Biochemist: A tyrosine sits amid the largely helical site on our target, immunity protein 35 of a polymorphic toxin system. The binder is a 79-residue minibinder.

Target: MIRRKNALLETALACVERGIPVQAATISCDPAGDWISDVEAVHAVWDVDEPPNLAITSCPAVAVWRLPRIVGAYGKRRYEQQRPGVWPPTMKLPDGDWITCTLQPDGDLGPLATGVEYIASGTPVVIPPSTTADGRLLWDGSKFPLHPLPSADAVLSEVLVAEQEYVELHGQLG

Starting binder: HALDPEAFSDRQVRLLGPLAALARDDLRAGEGPDTEASREFRKLAAYFMRQLGIDPALLEENLDEFIDWVVREDRRLRR

How do they meet?

Structural biologist: Every structure and binding outcome here is computed, and none is measured. The binder's first helix lies against that tyrosine, Tyr74, its second reaches target Leu169 and Leu173, and its third meets target Arg77. Each trial alters the best binder so far, the parent.

Biochemist: After leucine 15 to methionine, does the binder hold on more or less avidly?

Structural biologist: Less avidly, by prediction. Methionine keeps the backbone hydrogen bond to target Tyr74 and contact with Leu169, but loses the packing against Glu165. Leucine's shape seems to fit better.

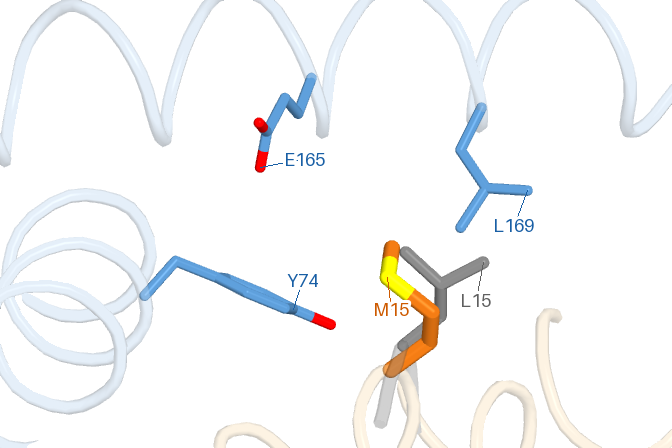
Leucine 15 to methionine, with the old side chain gray, the new orange, and target Tyr74, Glu165 and Leu169 blue. In every panel, a dashed line is a polar contact in that particular model; only those that persist from model to model count as bonds in the text.

Biochemist: Assume aspartate 26 to tyrosine and arginine 78 to histidine. Is binding predicted to drop?

Structural biologist: Yes, steeply. The parent's Asp26 and Arg78 form salt bridges with target Arg69 and Glu80, respectively. The variant cannot be placed reliably, and either lost charge could be responsible.

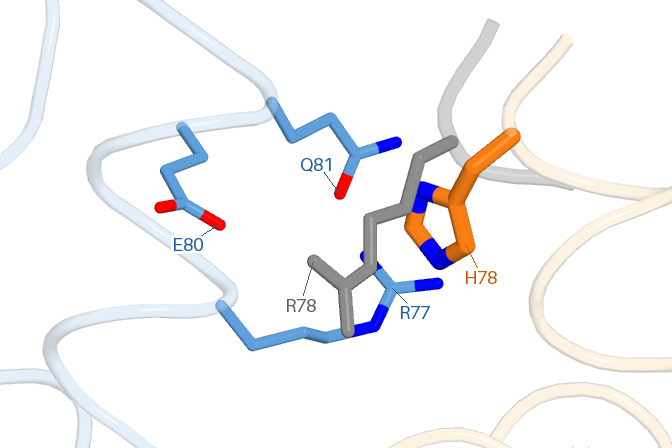
Arginine 78 to histidine, overlaid on the parent's pose, near target Arg77, Glu80 and Gln81.

Biochemist: Do leucine 19 to glutamate and alanine 37 to glycine give the target a stronger partner?

Structural biologist: No, a far weaker one is predicted, with no dependable placement. Binder Leu19 rests on target Ile70 and Tyr74, while Ala37 only grazes target Arg69. Burying a charge is probably costly, and glycine may also loosen the second helix.

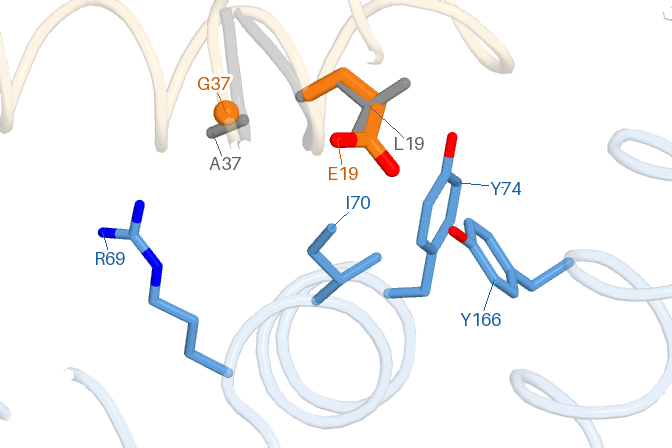
Leucine 19 to glutamate and alanine 37 to glycine, overlaid on the parent's pose, near target Arg69, Ile70 and Tyr74.

Biochemist: If the parent acquires tyrosine 47 to phenylalanine, which way does binding move?

Structural biologist: Probably nowhere; the prediction is about level, so the parent stays. Phenylalanine still lies against target Gln172 and Leu173 but loses the hydrogen bond to Gln172's backbone, suggesting that bond adds little.

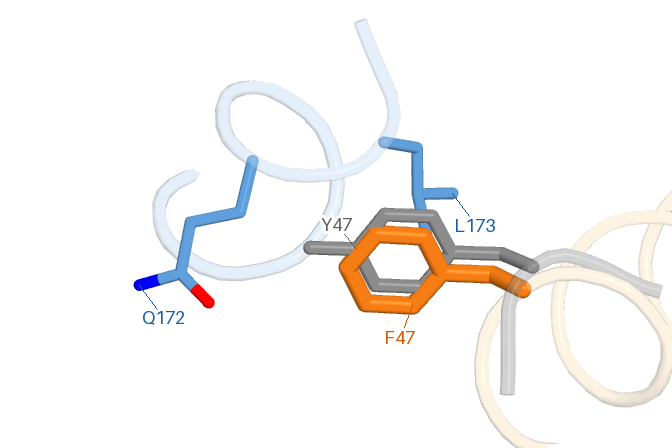
Tyrosine 47 to phenylalanine beside target Gln172 and Leu173.

Biochemist: After aspartate 26 to glutamate, is binding more or less avid?

Structural biologist: Far less avid, as modelled. Glutamate keeps the salt bridge to target Arg69 and even adds packing there, so the contacts don't explain the loss.

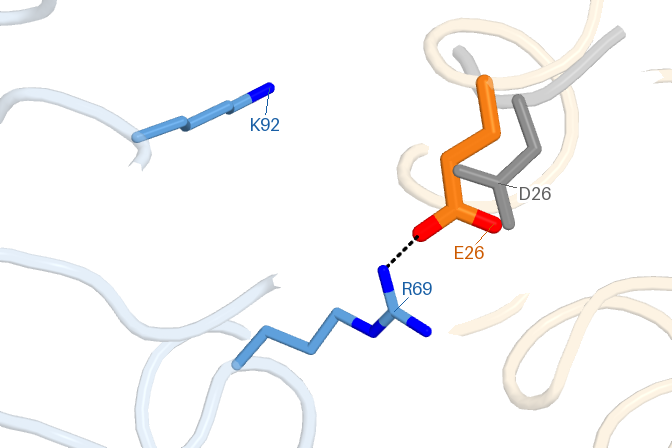
Aspartate 26 to glutamate beside target Arg69 and Lys92.

Biochemist: Suppose we take glutamate 36 to leucine. Should binding fall?

Structural biologist: Yes, it is predicted to fall. Both side chains lean on target Ile70 from the second helix. Binder Leu22 gains a backbone hydrogen bond to target Arg69, while binder Leu15 loses its packing on target Leu169, perhaps reflecting an unfavorable shift.

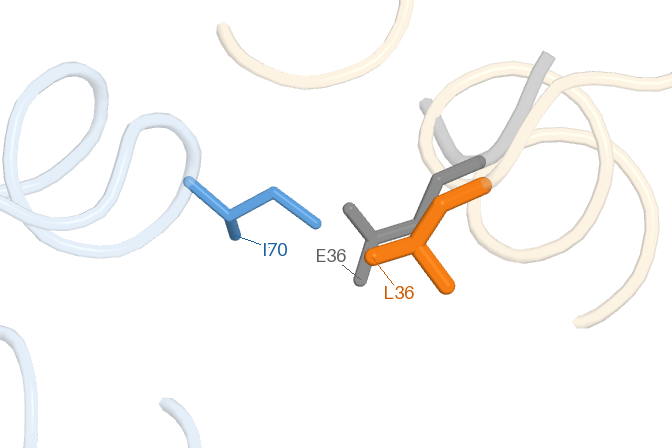
Glutamate 36 to leucine beside target Ile70.

Biochemist: Does phenylalanine 48 to asparagine make a stronger partner than the parent?

Structural biologist: No, a weaker one is expected. The ring just brushes target Leu169, and asparagine makes no lasting contact. Phenylalanine may instead support the binder's own fold.

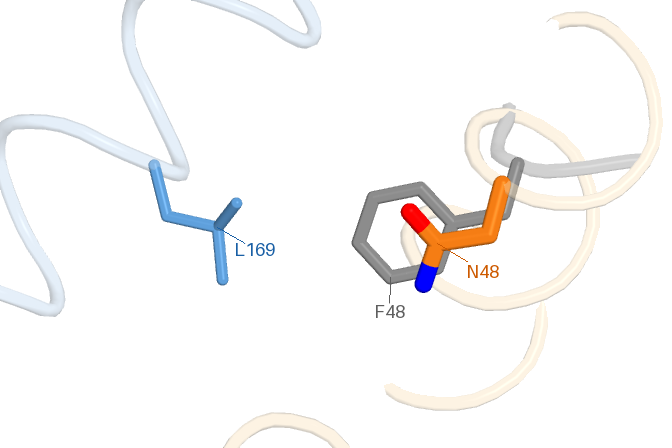
Phenylalanine 48 to asparagine near target Leu169.

Biochemist: With aspartate 26 to tyrosine and glutamate 36 to valine, where does binding go?

Structural biologist: Sharply downward, in the prediction. The parent's acids meet target Arg69 and Ile70, but this variant's position is uncertain. Both trials with Tyr26 fare badly, though neither isolates it.

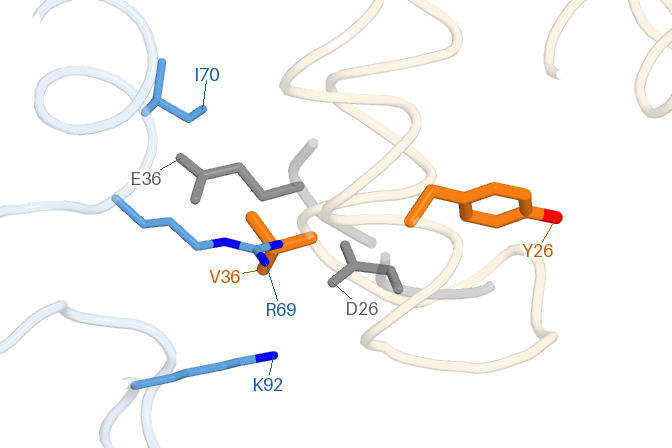
Aspartate 26 to tyrosine and glutamate 36 to valine, overlaid on the parent's pose, near target Arg69, Ile70 and Lys92.

Biochemist: After proline 18 to lysine and glutamate 36 to aspartate, is the hold tighter or looser?

Structural biologist: Much looser, by prediction, with no trustworthy arrangement. Binder Pro18 nestles against target Ala73, Tyr74 and Arg77, where a long, positive lysine may fit poorly. Shortening binder Glu36 could also cost contact with target Ile70.

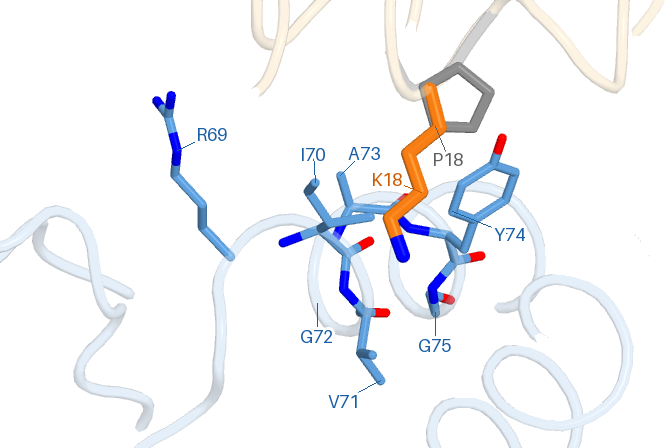
Proline 18 to lysine, overlaid on the parent's pose, near target Arg69 through Gly75.

Biochemist: Assume leucine 44 to serine with tyrosine 47 to phenylalanine. Is a drop predicted?

Structural biologist: Yes, a large one. Leucine packs against target Leu169 and Leu173, which serine hardly reaches, and binder Phe47 retains only Leu173. Since Phe47 alone is about neutral, losing the hydrophobic leucine is the likely cause.

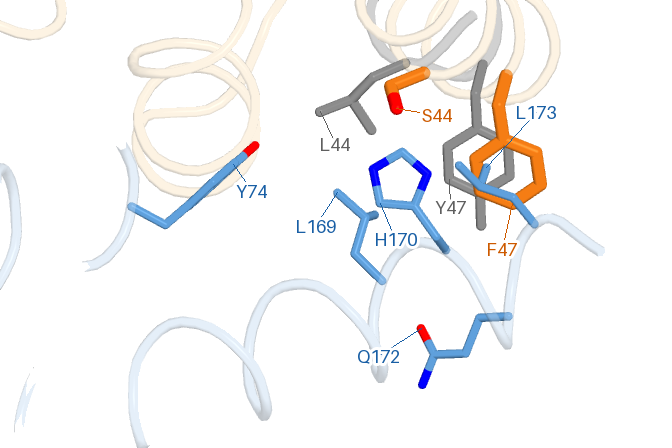
Leucine 44 to serine and tyrosine 47 to phenylalanine beside target Leu169, Gln172 and Leu173.

Biochemist: Does leucine 44 to isoleucine give the target a stronger partner?

Structural biologist: Yes, a stronger one is predicted, and it becomes the parent. Both side chains contact target Leu169 and Leu173. Isoleucine's branching may suit that hydrophobic patch better, though the contacts show no difference.

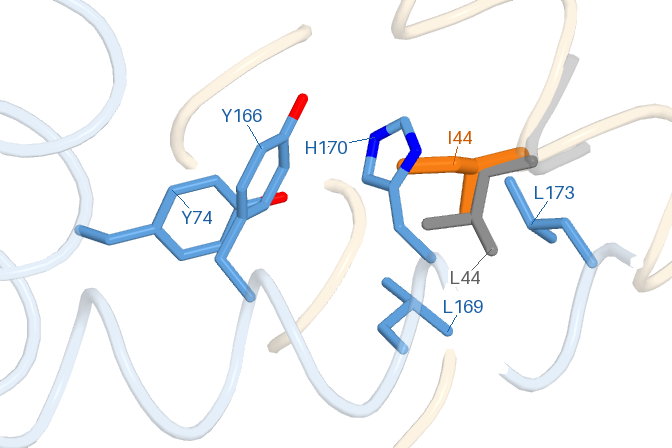
Leucine 44 to isoleucine among target Tyr74, Tyr166, Leu169, His170 and Leu173.

Biochemist: If this parent acquires tyrosine 47 to histidine, which way does binding move?

Structural biologist: Downward, as computed. Tyrosine here rests on target Gln172 and Leu173, while histidine keeps only Leu173. The smaller, more polar ring probably covers this surface less well.

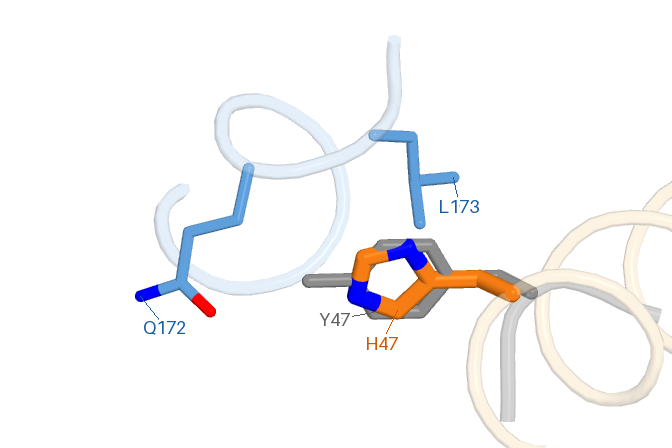
Tyrosine 47 to histidine beside target Gln172 and Leu173.

Biochemist: After glutamate 36 to glutamine and aspartate 74 to alanine, is binding more or less avid?

Structural biologist: Far less, the prediction says. Glutamine still touches target Ile70, but alanine gives up the salt bridge and packing with target Arg77, and binder Arg78 stops packing there too. That points toward Asp74, although the substitutions aren't separated.

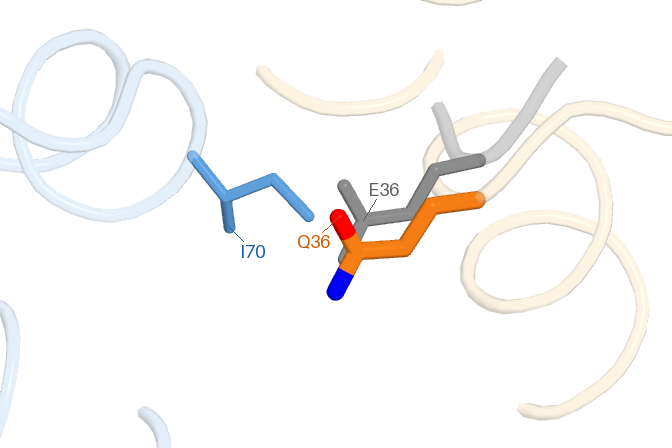
Glutamate 36 to glutamine beside target Ile70.

Biochemist: Assume glycine 17 to alanine and aspartate 25 to glutamate. Should binding drop?

Structural biologist: No, it is predicted to rise, and both join Ile44 in the parent. Position 17 has no persistent target contact either way, and both acids pair with target Lys92. Alanine may steady the first helix, or glutamate may reach more comfortably; neither can take sole credit.

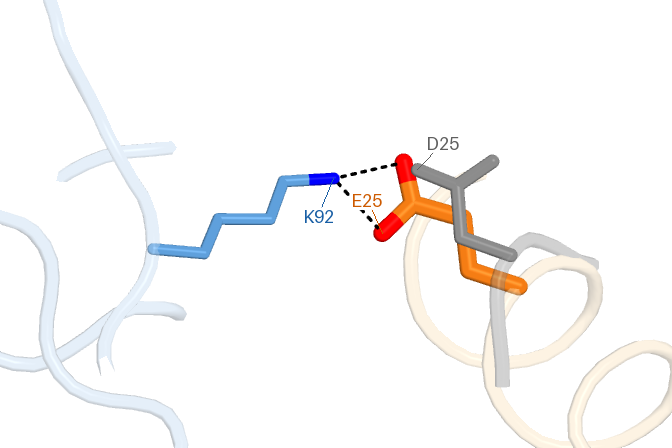
Aspartate 25 to glutamate beside target Lys92.

Biochemist: Do glutamate 36 to arginine and alanine 37 to tyrosine make a stronger partner?

Structural biologist: No, a much weaker one, as modelled. Tyrosine presses on target Arg69 and Ile70, which alanine only skims, and binder Glu25 gains a salt bridge to Arg69. However, arginine nearly loses glutamate's contact with Ile70. Added bulk or positive charge near Arg69 may outweigh the gains.

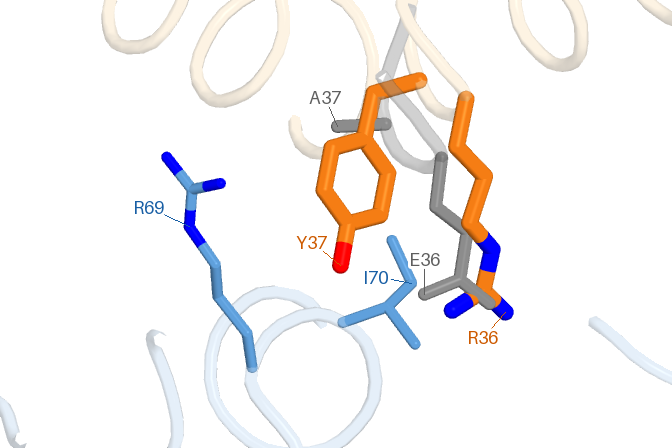
Glutamate 36 to arginine and alanine 37 to tyrosine beside target Arg69 and Ile70.

Biochemist: With aspartate 26 to alanine, where does binding go?

Structural biologist: Far downward, by prediction, leaving no convincing bound position. Alanine cannot make aspartate's salt bridge to target Arg69. Since glutamate also fares badly, both charge and reach seem to matter.

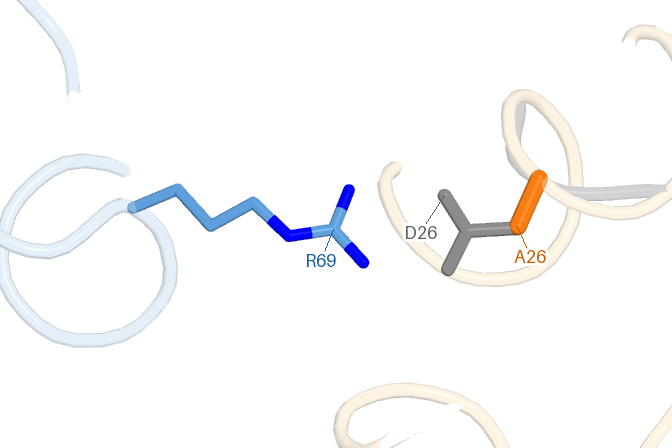
Aspartate 26 to alanine, overlaid on the parent's pose, near target Arg69.

Biochemist: After leucine 15 to phenylalanine, does it bind more or less avidly?

Structural biologist: Less avidly, as computed. The backbone bond to target Tyr74 and contact with Leu169 persist, while the ring trades Glu165 for Tyr74 and Tyr166. Binder Arg14 loses its bridge to Glu165 and approaches the like-charged target Arg77, against which binder Asp74 and Arg78 no longer pack. As with methionine, a different shape seems to disturb the fit.

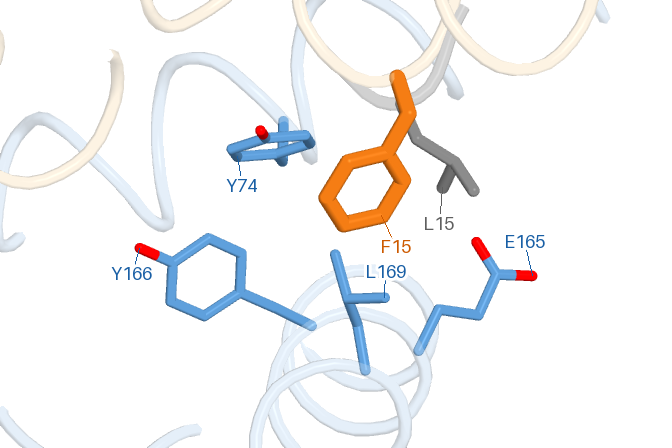
Leucine 15 to phenylalanine among target Tyr74, Glu165, Tyr166 and Leu169.

Biochemist: Assume proline 18 to valine and glutamate 40 to arginine. Is binding predicted to fall?

Structural biologist: Yes, heavily, and the variant has no reliable placement. In the parent, Pro18 fits against target Ala73, Tyr74 and Arg77, and Glu40 hydrogen-bonds to target Tyr166 and His170. Disrupting either could account for it.

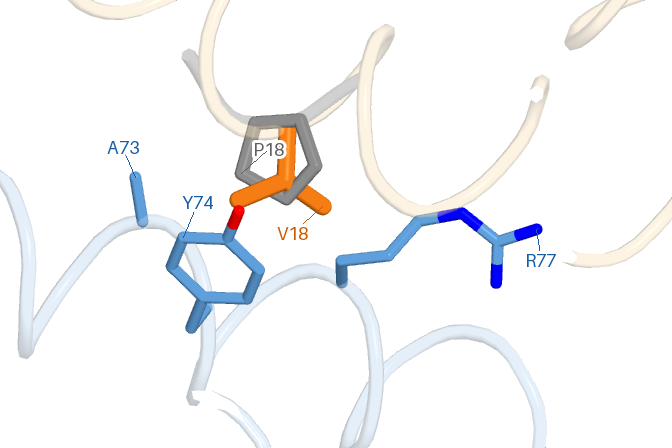
Proline 18 to valine, overlaid on the parent's pose, near target Ala73, Tyr74 and Arg77.

Biochemist: Which design is best overall?

Structural biologist: The one carrying glycine 17 to alanine, aspartate 25 to glutamate and leucine 44 to isoleucine. Its predicted binding is far better than the starting design's, and its interface is modelled with confidence.

Final binder: HALDPEAFSDRQVRLLAPLAALAREDLRAGEGPDTEASREFRKIAAYFMRQLGIDPALLEENLDEFIDWVVREDRRLRR

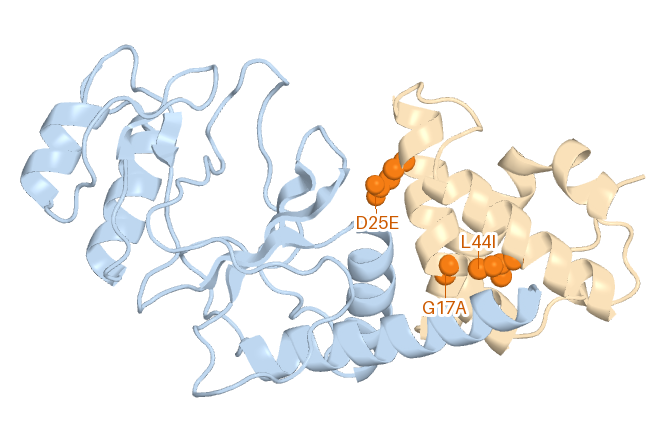
The final complex, with the target pale blue, the binder pale orange, and side chains that differ from the start as orange spheres.

Biochemist: So what does this target want from a binder?

Structural biologist: The predictions favor a closely fitted hydrophobic center. Binder Leu15, Pro18, Leu19 and Leu22 cover the surface around target Ile70 and Tyr74. Facing target Leu169 and Leu173, the binder does best with isoleucine at 44, tyrosine or phenylalanine at 47, and phenylalanine at 48.

Around that center, they favor complementary polar groups, most clearly aspartate at 26 against target Arg69. The best design also pairs binder Glu25 with target Lys92, Arg14 with Glu165, Asp74 with Arg77, Arg78 with Glu80, and Glu40 with Tyr166 and His170, and keeps its Glu36 against target Ile70.

They disfavor smaller polar residues at binder positions 44, 47 and 48, methionine or phenylalanine at 15, leucine at 36, and lengthening or removing the acid at 26. Extra contacts alone don't ensure better predicted binding; side-chain shape and reach appear to matter too.